Interviewer: An arginine on a loop of bacterial arsenate reductase meets two aromatic rings and an aspartate from a nanobody. Here are the sequences, numbered straight through rather than by an antibody scheme.

Target: MSDITIYHNPRCSKSRATLALLQERGVSPAIVLYLDDPPDARELTDLLRKLGMRATQLVRRGEADYKAGGLDRESSDEQVLAAMAKHPKLIERPIVVRGERAVLGRPPENVLALLGE

Starting nanobody: QVQLQESGGGLVQAGGSLRLSCAASGRTSSIANMGWFRQAPGKEREFVAAIFLSDGYTNYADSVKGRFTISRDNAKNTVYLQMNSLKPEDTAVYYCAARAKEIIGGPYAYWGQGTQVTVSS

Backbone model:
């Protein structure tokens, strides 16, 4: 099985549930505490590609940094990407990666699709 | 439910070209994006390319950038993969896959049966 990485926030219940589900299935993922070790714009671009998502779909619009960073519904994917790189709290979590595939653990059961291959 | 049917695979010499098609049927209005994955014998299935049906935004694996082009025809609910400058390492079963609009960040939920592409040297 290819190595699995989780972009994890221990204070997030969905992130904890996703990690627990991986562990229940015998997986010991590499844990990236992305608030302490934030992905840069290149890494975020790769994550979005693997997720099959646009930056505007991954960003947490309810965070204070969203409005403070000058973002609104008219902001481009490029503007949103740059904001997430600068303010990692804006990044929706958890992101789970296996090779060239990724899912958002919302709901946590999305990770099961990464395990059956 | 969505059904996907690939076509266009075959045998081609290195340096040649093939064009794959994937026709979607069923509840096609629920599809957010479609893409291609491939699996060589003994290897894990890997991402090749994807396209968002709403605006045509595309993504490619690094290994195919500049050689492969994904495109769409929304009227026919079909996506295409134009594969140029083919190499023996492109040999694989190519699978069409689709992701639903309502499962943002979820896995590709719909898969075709696959079409074989063989690149001979």
């Amino acid at each position: 099985m290819s190595d699995i990485t989780i972009y994890h926030n221990p204070r997030c219940s969905k992130s904890r549930a996703t990690l627990a589900l991986l562990q229940e299935r015998g997986v010991s993922p590499a844990i990236v505490l992305y608030l302490d070790d934030p992905p840069d714009a290149r890494e975020l671009t790769d994550l979005l590609r693997k997720l099959g998502m646009r930056a505007t779909q991954l960003v947490r619009r309810g965070e204070a940094d969203y409005k403070a960073g000058g973002l609104d519904r008219e902001s481009s994917d490029e503007q949103v990407l740059a904001a997430m790189a600068k303010h990692p709290k804006l990044i929706e979590r958890p992101i789970v990666v296996r090779g060239e595939r990724a899912v958002l653990g919302r709901p946590p059961e999305n990770v099961l699709a990464l395990l059956g291959e | 439910q969505v059904q996907l049917q690939e076509s266009g695979g075959g045998l081609v010499q290195a340096g040649g070209s093939l064009r794959l098609s994937c026709a979607a049927s069923g509840r096609t209005s629920s599809i957010a994006n479609m893409g291609w994955f491939r699996q060589a014998p003994g290897k894990e299935r890997e991402f090749v390319a994807a396209i968002f049906l709403s605006d045509g935004y595309t993504n490619y694996a690094d290994s195919v950038k500049g050689r492969f082009t994904i495109s769409r025809d929304n009227a026919k609910n079909t996506v295409y993969l134009q594969m140029n400058s083919l190499k023996p390492e492109d040999t694989a079963v190519y699978y069409c896959a689709a992701r639903a609009k309502e499962i943002i960040g979820g896995p590709y939920a719909y898969w075709g049966q696959g079409t074989q592409v063989t690149v001979s040297s």

Designer: That arginine is the target's R54. Every structure and binding effect here comes from computation, with no experiment behind it.

Interviewer: The nanobody's G105, in CDR3, makes a backbone-to-backbone hydrogen bond with target L104. Which direction does binding move with G105->N?

Designer: Sharply downward, by prediction, with no reliable binding pose. A small polar amide may be poor company for the target's nearby M53 and L104.

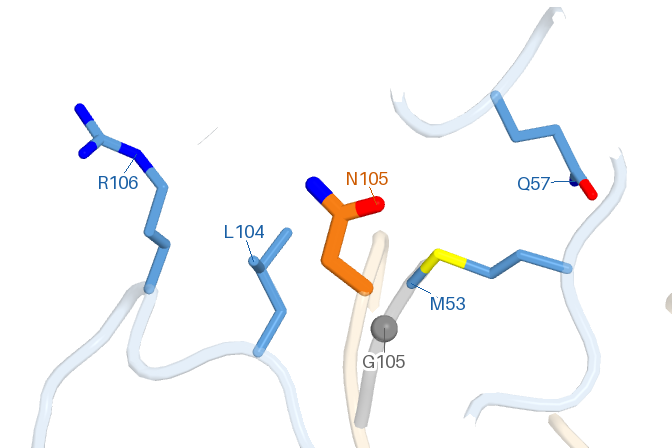
G105->N near target M53, Q57, L104 and R106, with old side chains gray, new ones orange and target residues blue. Each close-up shows one of several predicted models, with close polar atoms joined by dashes; the description keeps to bonds found in a majority of the models.

Interviewer: In CDR2, F52 rests on target M53 and R54, and N59 on target R49. Would F52->L/N59->K/G105->R lose grip?

Designer: Yes, its predicted grip loosens greatly, and its placement is uncertain. Adding positive charge near an arginine-rich surface could hurt, as could losing the ring, but the effects can't be separated.

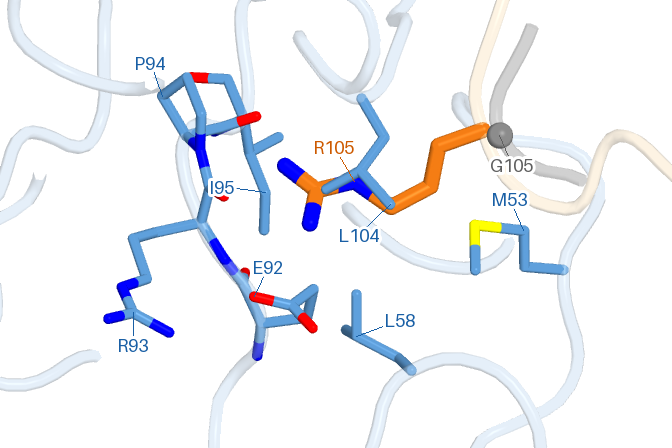
G105->R, overlaid on the parent's pose, near target M53, E92, R93 and L104.

Interviewer: Our G106 only grazes target V103 and N110. Is N59->D/G105->Y/G106->I worth synthesizing for tighter binding?

Designer: No, it is predicted to bind worse. Without a dependable pose, I can't blame any single mutation.

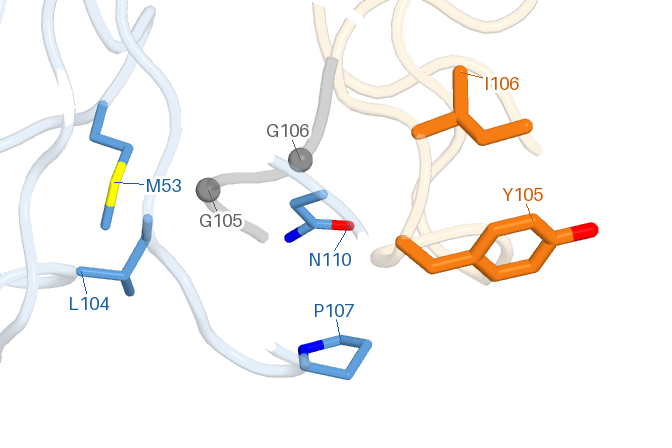
G105->Y/G106->I, overlaid on the parent's pose, near target M53, L104, P107 and N110.

Interviewer: Where does G105->S, at that same backbone hydrogen bond, take binding?

Designer: Far downward in the model, again with no settled pose. Serine probably gives up glycine's flexibility while offering little packing in return.

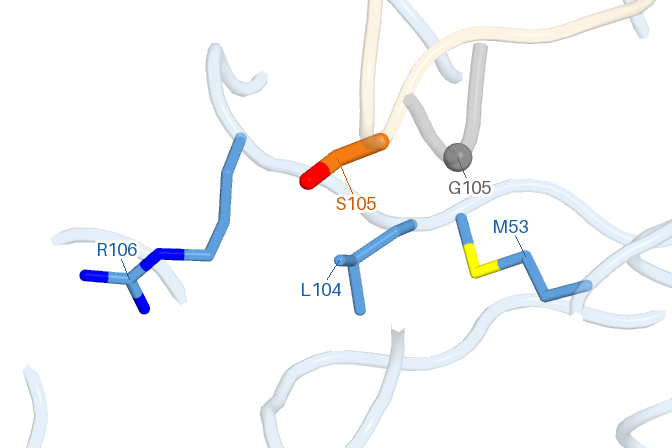
G105->S beside target M53, L104 and R106.

Interviewer: R99 in CDR3 hydrogen-bonds to the backbone of target L51 and G52. Would R99->K weaken the hold?

Designer: No, the predicted hold tightens greatly, and this mutant becomes the parent. Lysine keeps only the L51 bond, and our I104 comes off target M53. The slimmer positive tip may fit better, but the contacts don't explain the gain.

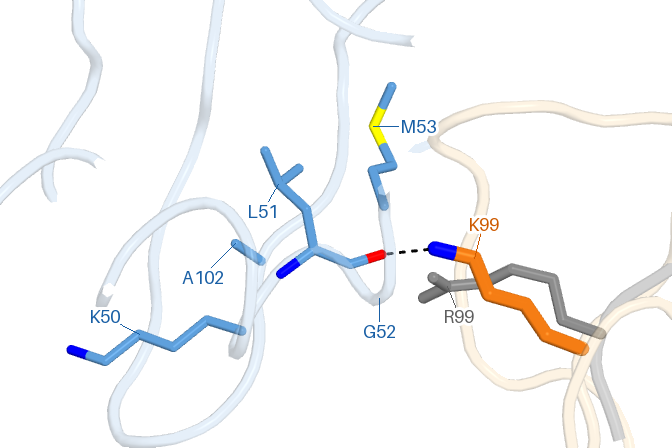
R99->K beside target K50, L51, G52 and M53.

Interviewer: Our G106 now brushes target L51, V103 and N110. Is G106->I worth making?

Designer: No, predicted binding is much worse. Isoleucine packs against target N110 and A113, but K99 loses its L51 bond, our P107 shifts from V103 toward L51 and A102, and framework F37 leaves target R101. The bulk seems to push the loop out of position.

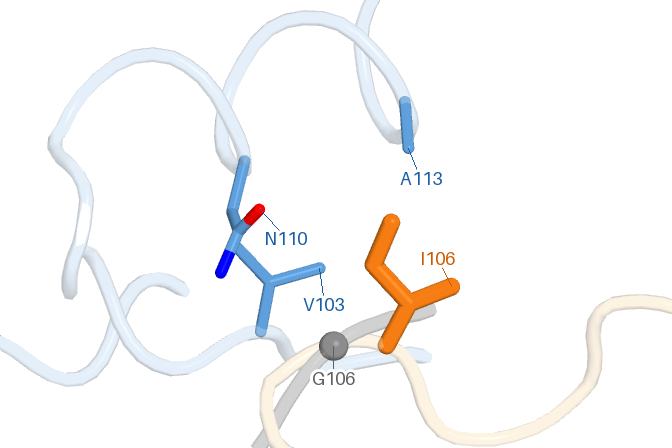
G106->I among target V103, N110 and A113.

Interviewer: Our G105 still has just its backbone bond to target L104. Which way does G105->Y alone move binding?

Designer: Upward, by prediction, and it joins K99 in the parent. Tyrosine keeps the bond and packs against target M53, L104 and R106. Our I104 gains target Q57, while F37 loses R101. The broad ring likely covers nonpolar surface that small polar residues can't. The earlier mutant with this tyrosine had other mutations and lacked K99, so it hid the benefit.

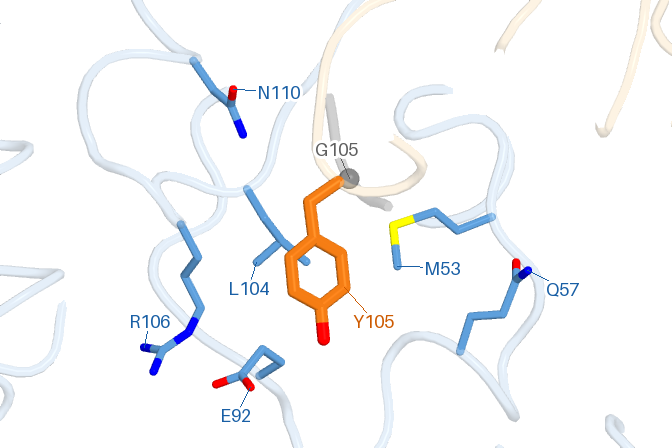
G105->Y among target M53, Q57, E92, L104 and R106.

Interviewer: In this parent, G106 skims target L51, A102, V103 and N110. Would G106->I loosen the grip here?

Designer: Yes, greatly, the model says. Isoleucine reaches target N110 and K99 leans on G52, but distant framework E44 loses its hold on target S2. That suggests the whole nanobody shifts to accommodate the side chain.

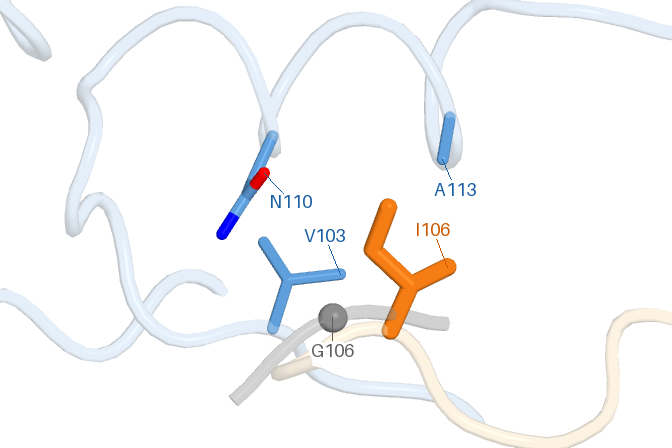
G106->I near target V103, N110 and A113.

Interviewer: N33 in CDR1 bonds to target G52's backbone, Y57 in CDR2 lies against R54, and our I104 touches Q57. Should I synthesize N33->F/Y57->H/I104->F?

Designer: No, it is expected to bind far worse, and no trustworthy pose emerges. The new phenylalanines may crowd the target's loop around G52, though no mutation is isolated.

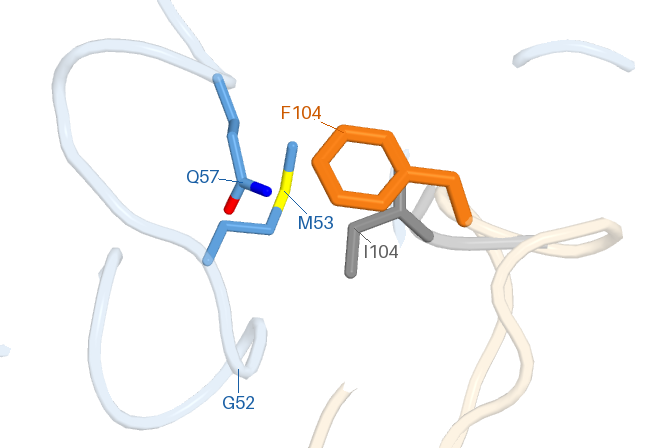
I104->F near target G52, M53 and Q57.

Interviewer: Our F52 covers target G52, M53 and R54, with Y57 also on R54 and G106 hardly in contact. Where does F52->Y/Y57->Q/G106->A send binding?

Designer: Steeply downward in the prediction, with the pose unresolved. Removing a ring from R54 or filling the glycine's space could each contribute.

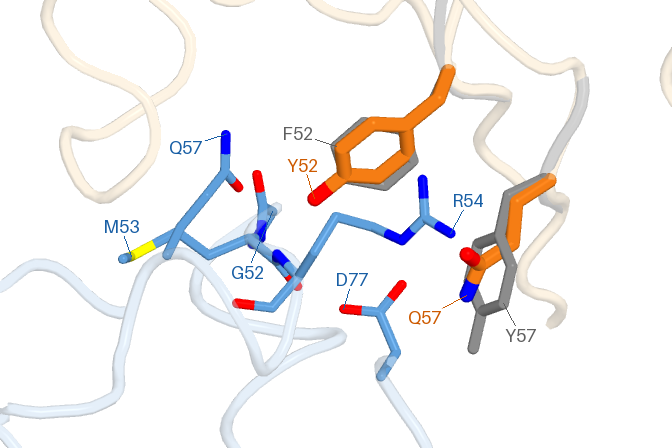
F52->Y/Y57->Q, overlaid on the parent's pose, near target M53, R54, Q57 and D77.

Interviewer: Our P107 sits against target V103 and A113. Would P107->Y cost grip?

Designer: Yes, a great deal of predicted grip, and the placement becomes unreliable. Proline probably both shapes CDR3 and fits a space too small for tyrosine.

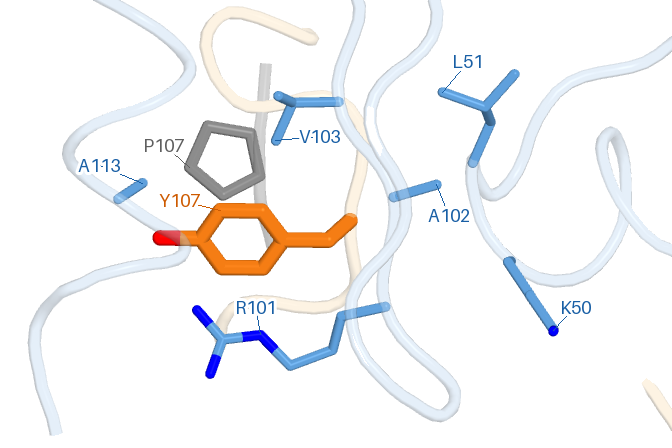
P107->Y near target L51, A102, V103 and A113.

Interviewer: D55 in CDR2 forms a salt bridge with target R54, Y105 packs on M53, L104 and R106, and G106 stays peripheral. Is D55->L/Y105->F/G106->S worth making?

Designer: No, computed binding is far worse, with no convincing pose. Leucine can't form that salt bridge, and serine may crowd the loop. This says little about phenylalanine alone.

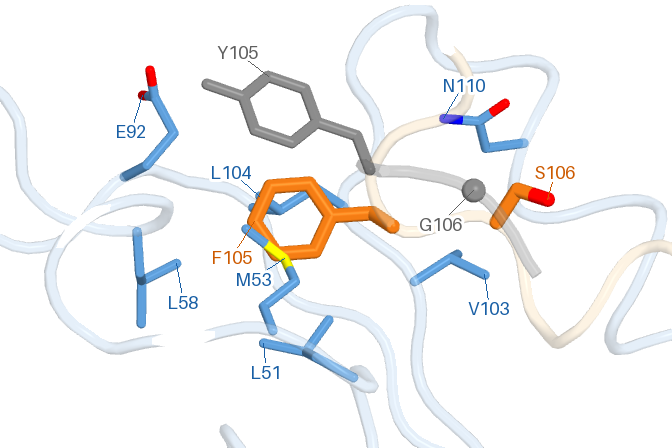
Y105->F/G106->S, overlaid on the parent's pose, near target M53, V103, L104 and N110.

Interviewer: Our K99 hydrogen-bonds to target L51's backbone. Which direction does K99->E go?

Designer: Strongly downward, by prediction, and the model can't place it with confidence. Glutamate can't donate to a backbone carbonyl, and its negative charge would likely be repelled there.

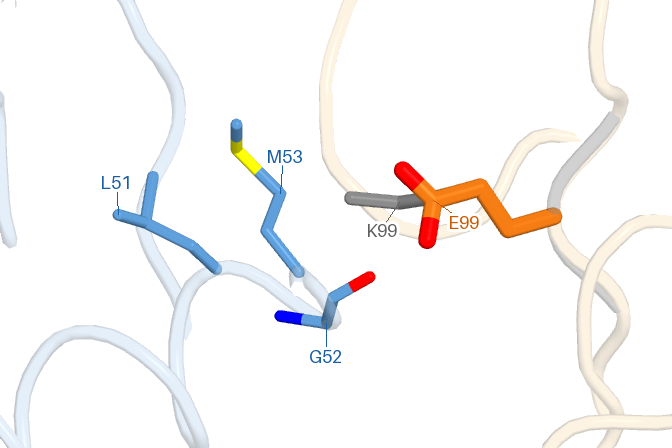
K99->E, overlaid on the parent's pose, near target L51, G52 and M53.

Interviewer: A32 and M34 in CDR1 have no steady target contact, while Y57 lies on R54. Would A32->N/M34->V/Y57->F lose grip?

Designer: No, its predicted grip tightens, and all three carry forward. N32 hydrogen-bonds to target Q57, F57 stays on R54, and V34 makes no steady contact. Our I104 regains target M53, while N33 loses its G52 bond and E44 its packing on S2. The new hydrogen bond may help, but the credit belongs to the set.

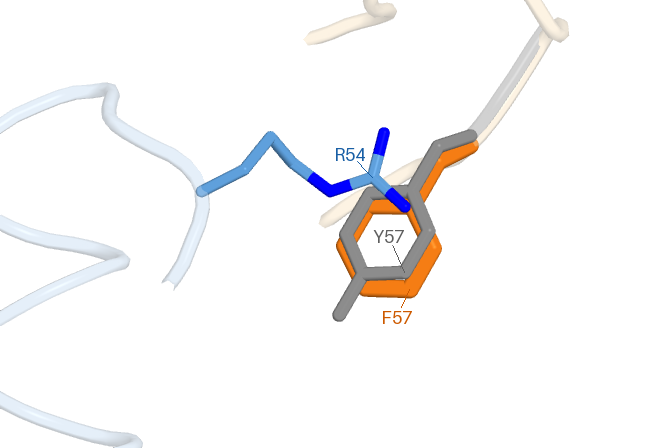
Y57->F beside target R54.

Interviewer: Our Y105 still lies across target M53, L104 and R106. Is Y105->N worth synthesizing?

Designer: No, it is predicted to bind much worse. Asparagine keeps the backbone bond and packing with target L104, and adds a bond to R106's backbone, but gives up packing on M53 and R106. The ring's coverage apparently matters more than an extra hydrogen bond.

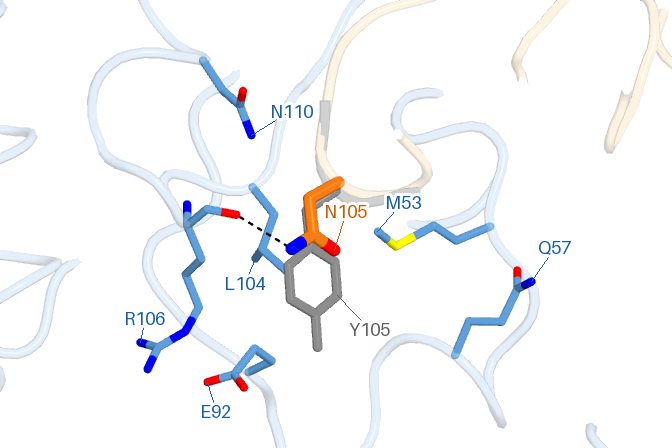
Y105->N among target M53, Q57, L104 and R106.

Interviewer: Our N33 now only grazes target G52. Which way does N33->Q move binding?

Designer: Far downward in the model. Glutamine packs on G52 and bonds to its backbone, but our N32 loses target Q57. The longer side chain may displace its neighbor, trading away a more useful contact.

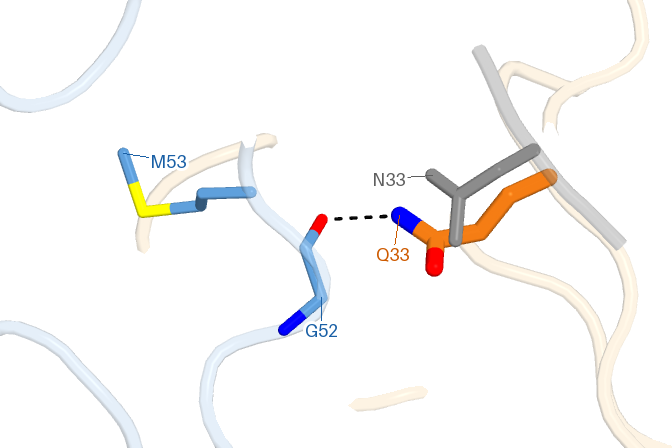
N33->Q beside target G52 and M53.

Interviewer: Which design comes out best?

Designer: The one carrying A32->N/M34->V/Y57->F/R99->K/G105->Y. It is predicted to bind far better than the start, with a confidently modelled interface.

Final nanobody: QVQLQESGGGLVQAGGSLRLSCAASGRTSSINNVGWFRQAPGKEREFVAAIFLSDGFTNYADSVKGRFTISRDNAKNTVYLQMNSLKPEDTAVYYCAAKAKEIIYGPYAYWGQGTQVTVSS

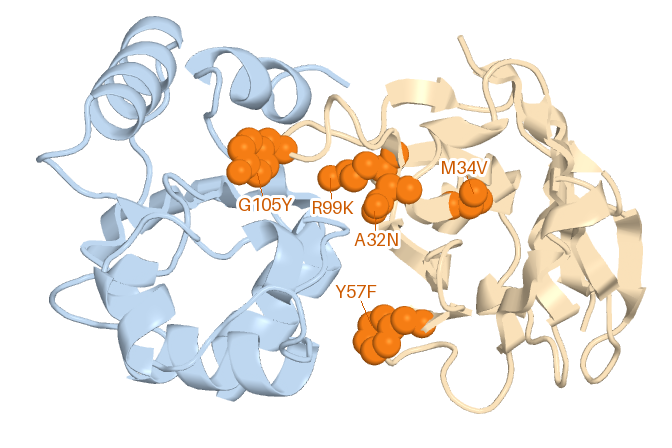
The final complex, with the target pale blue, the nanobody pale orange and side chains that differ from the start as orange spheres.

Interviewer: So what does this target want from a binder?

Designer: The predictions favor a close fit around the target's stretch from L51 to R54 and its strand at V103 and L104. On the nanobody, the clearest preferences are lysine at 99, bonding to L51's backbone, and tyrosine at 105, covering M53, L104 and R106 while keeping the backbone bond. They also favor glycine at 106 and proline at 107.

The remaining support is less well isolated. Our F52 and F57 flank target R54, and D55 pairs with its charge, though it also sits near the target's negative D77. Our N32 bonds to target Q57, I104 packs on M53 and Q57, F47 and N59 rest on R49, and E44 pairs with R98.

The predictions argue against negative charge at nanobody position 99, small polar residues at 105, added bulk at 106 or 107, and a longer side chain at 33. A new contact is a poor bargain if it dislodges its neighbors.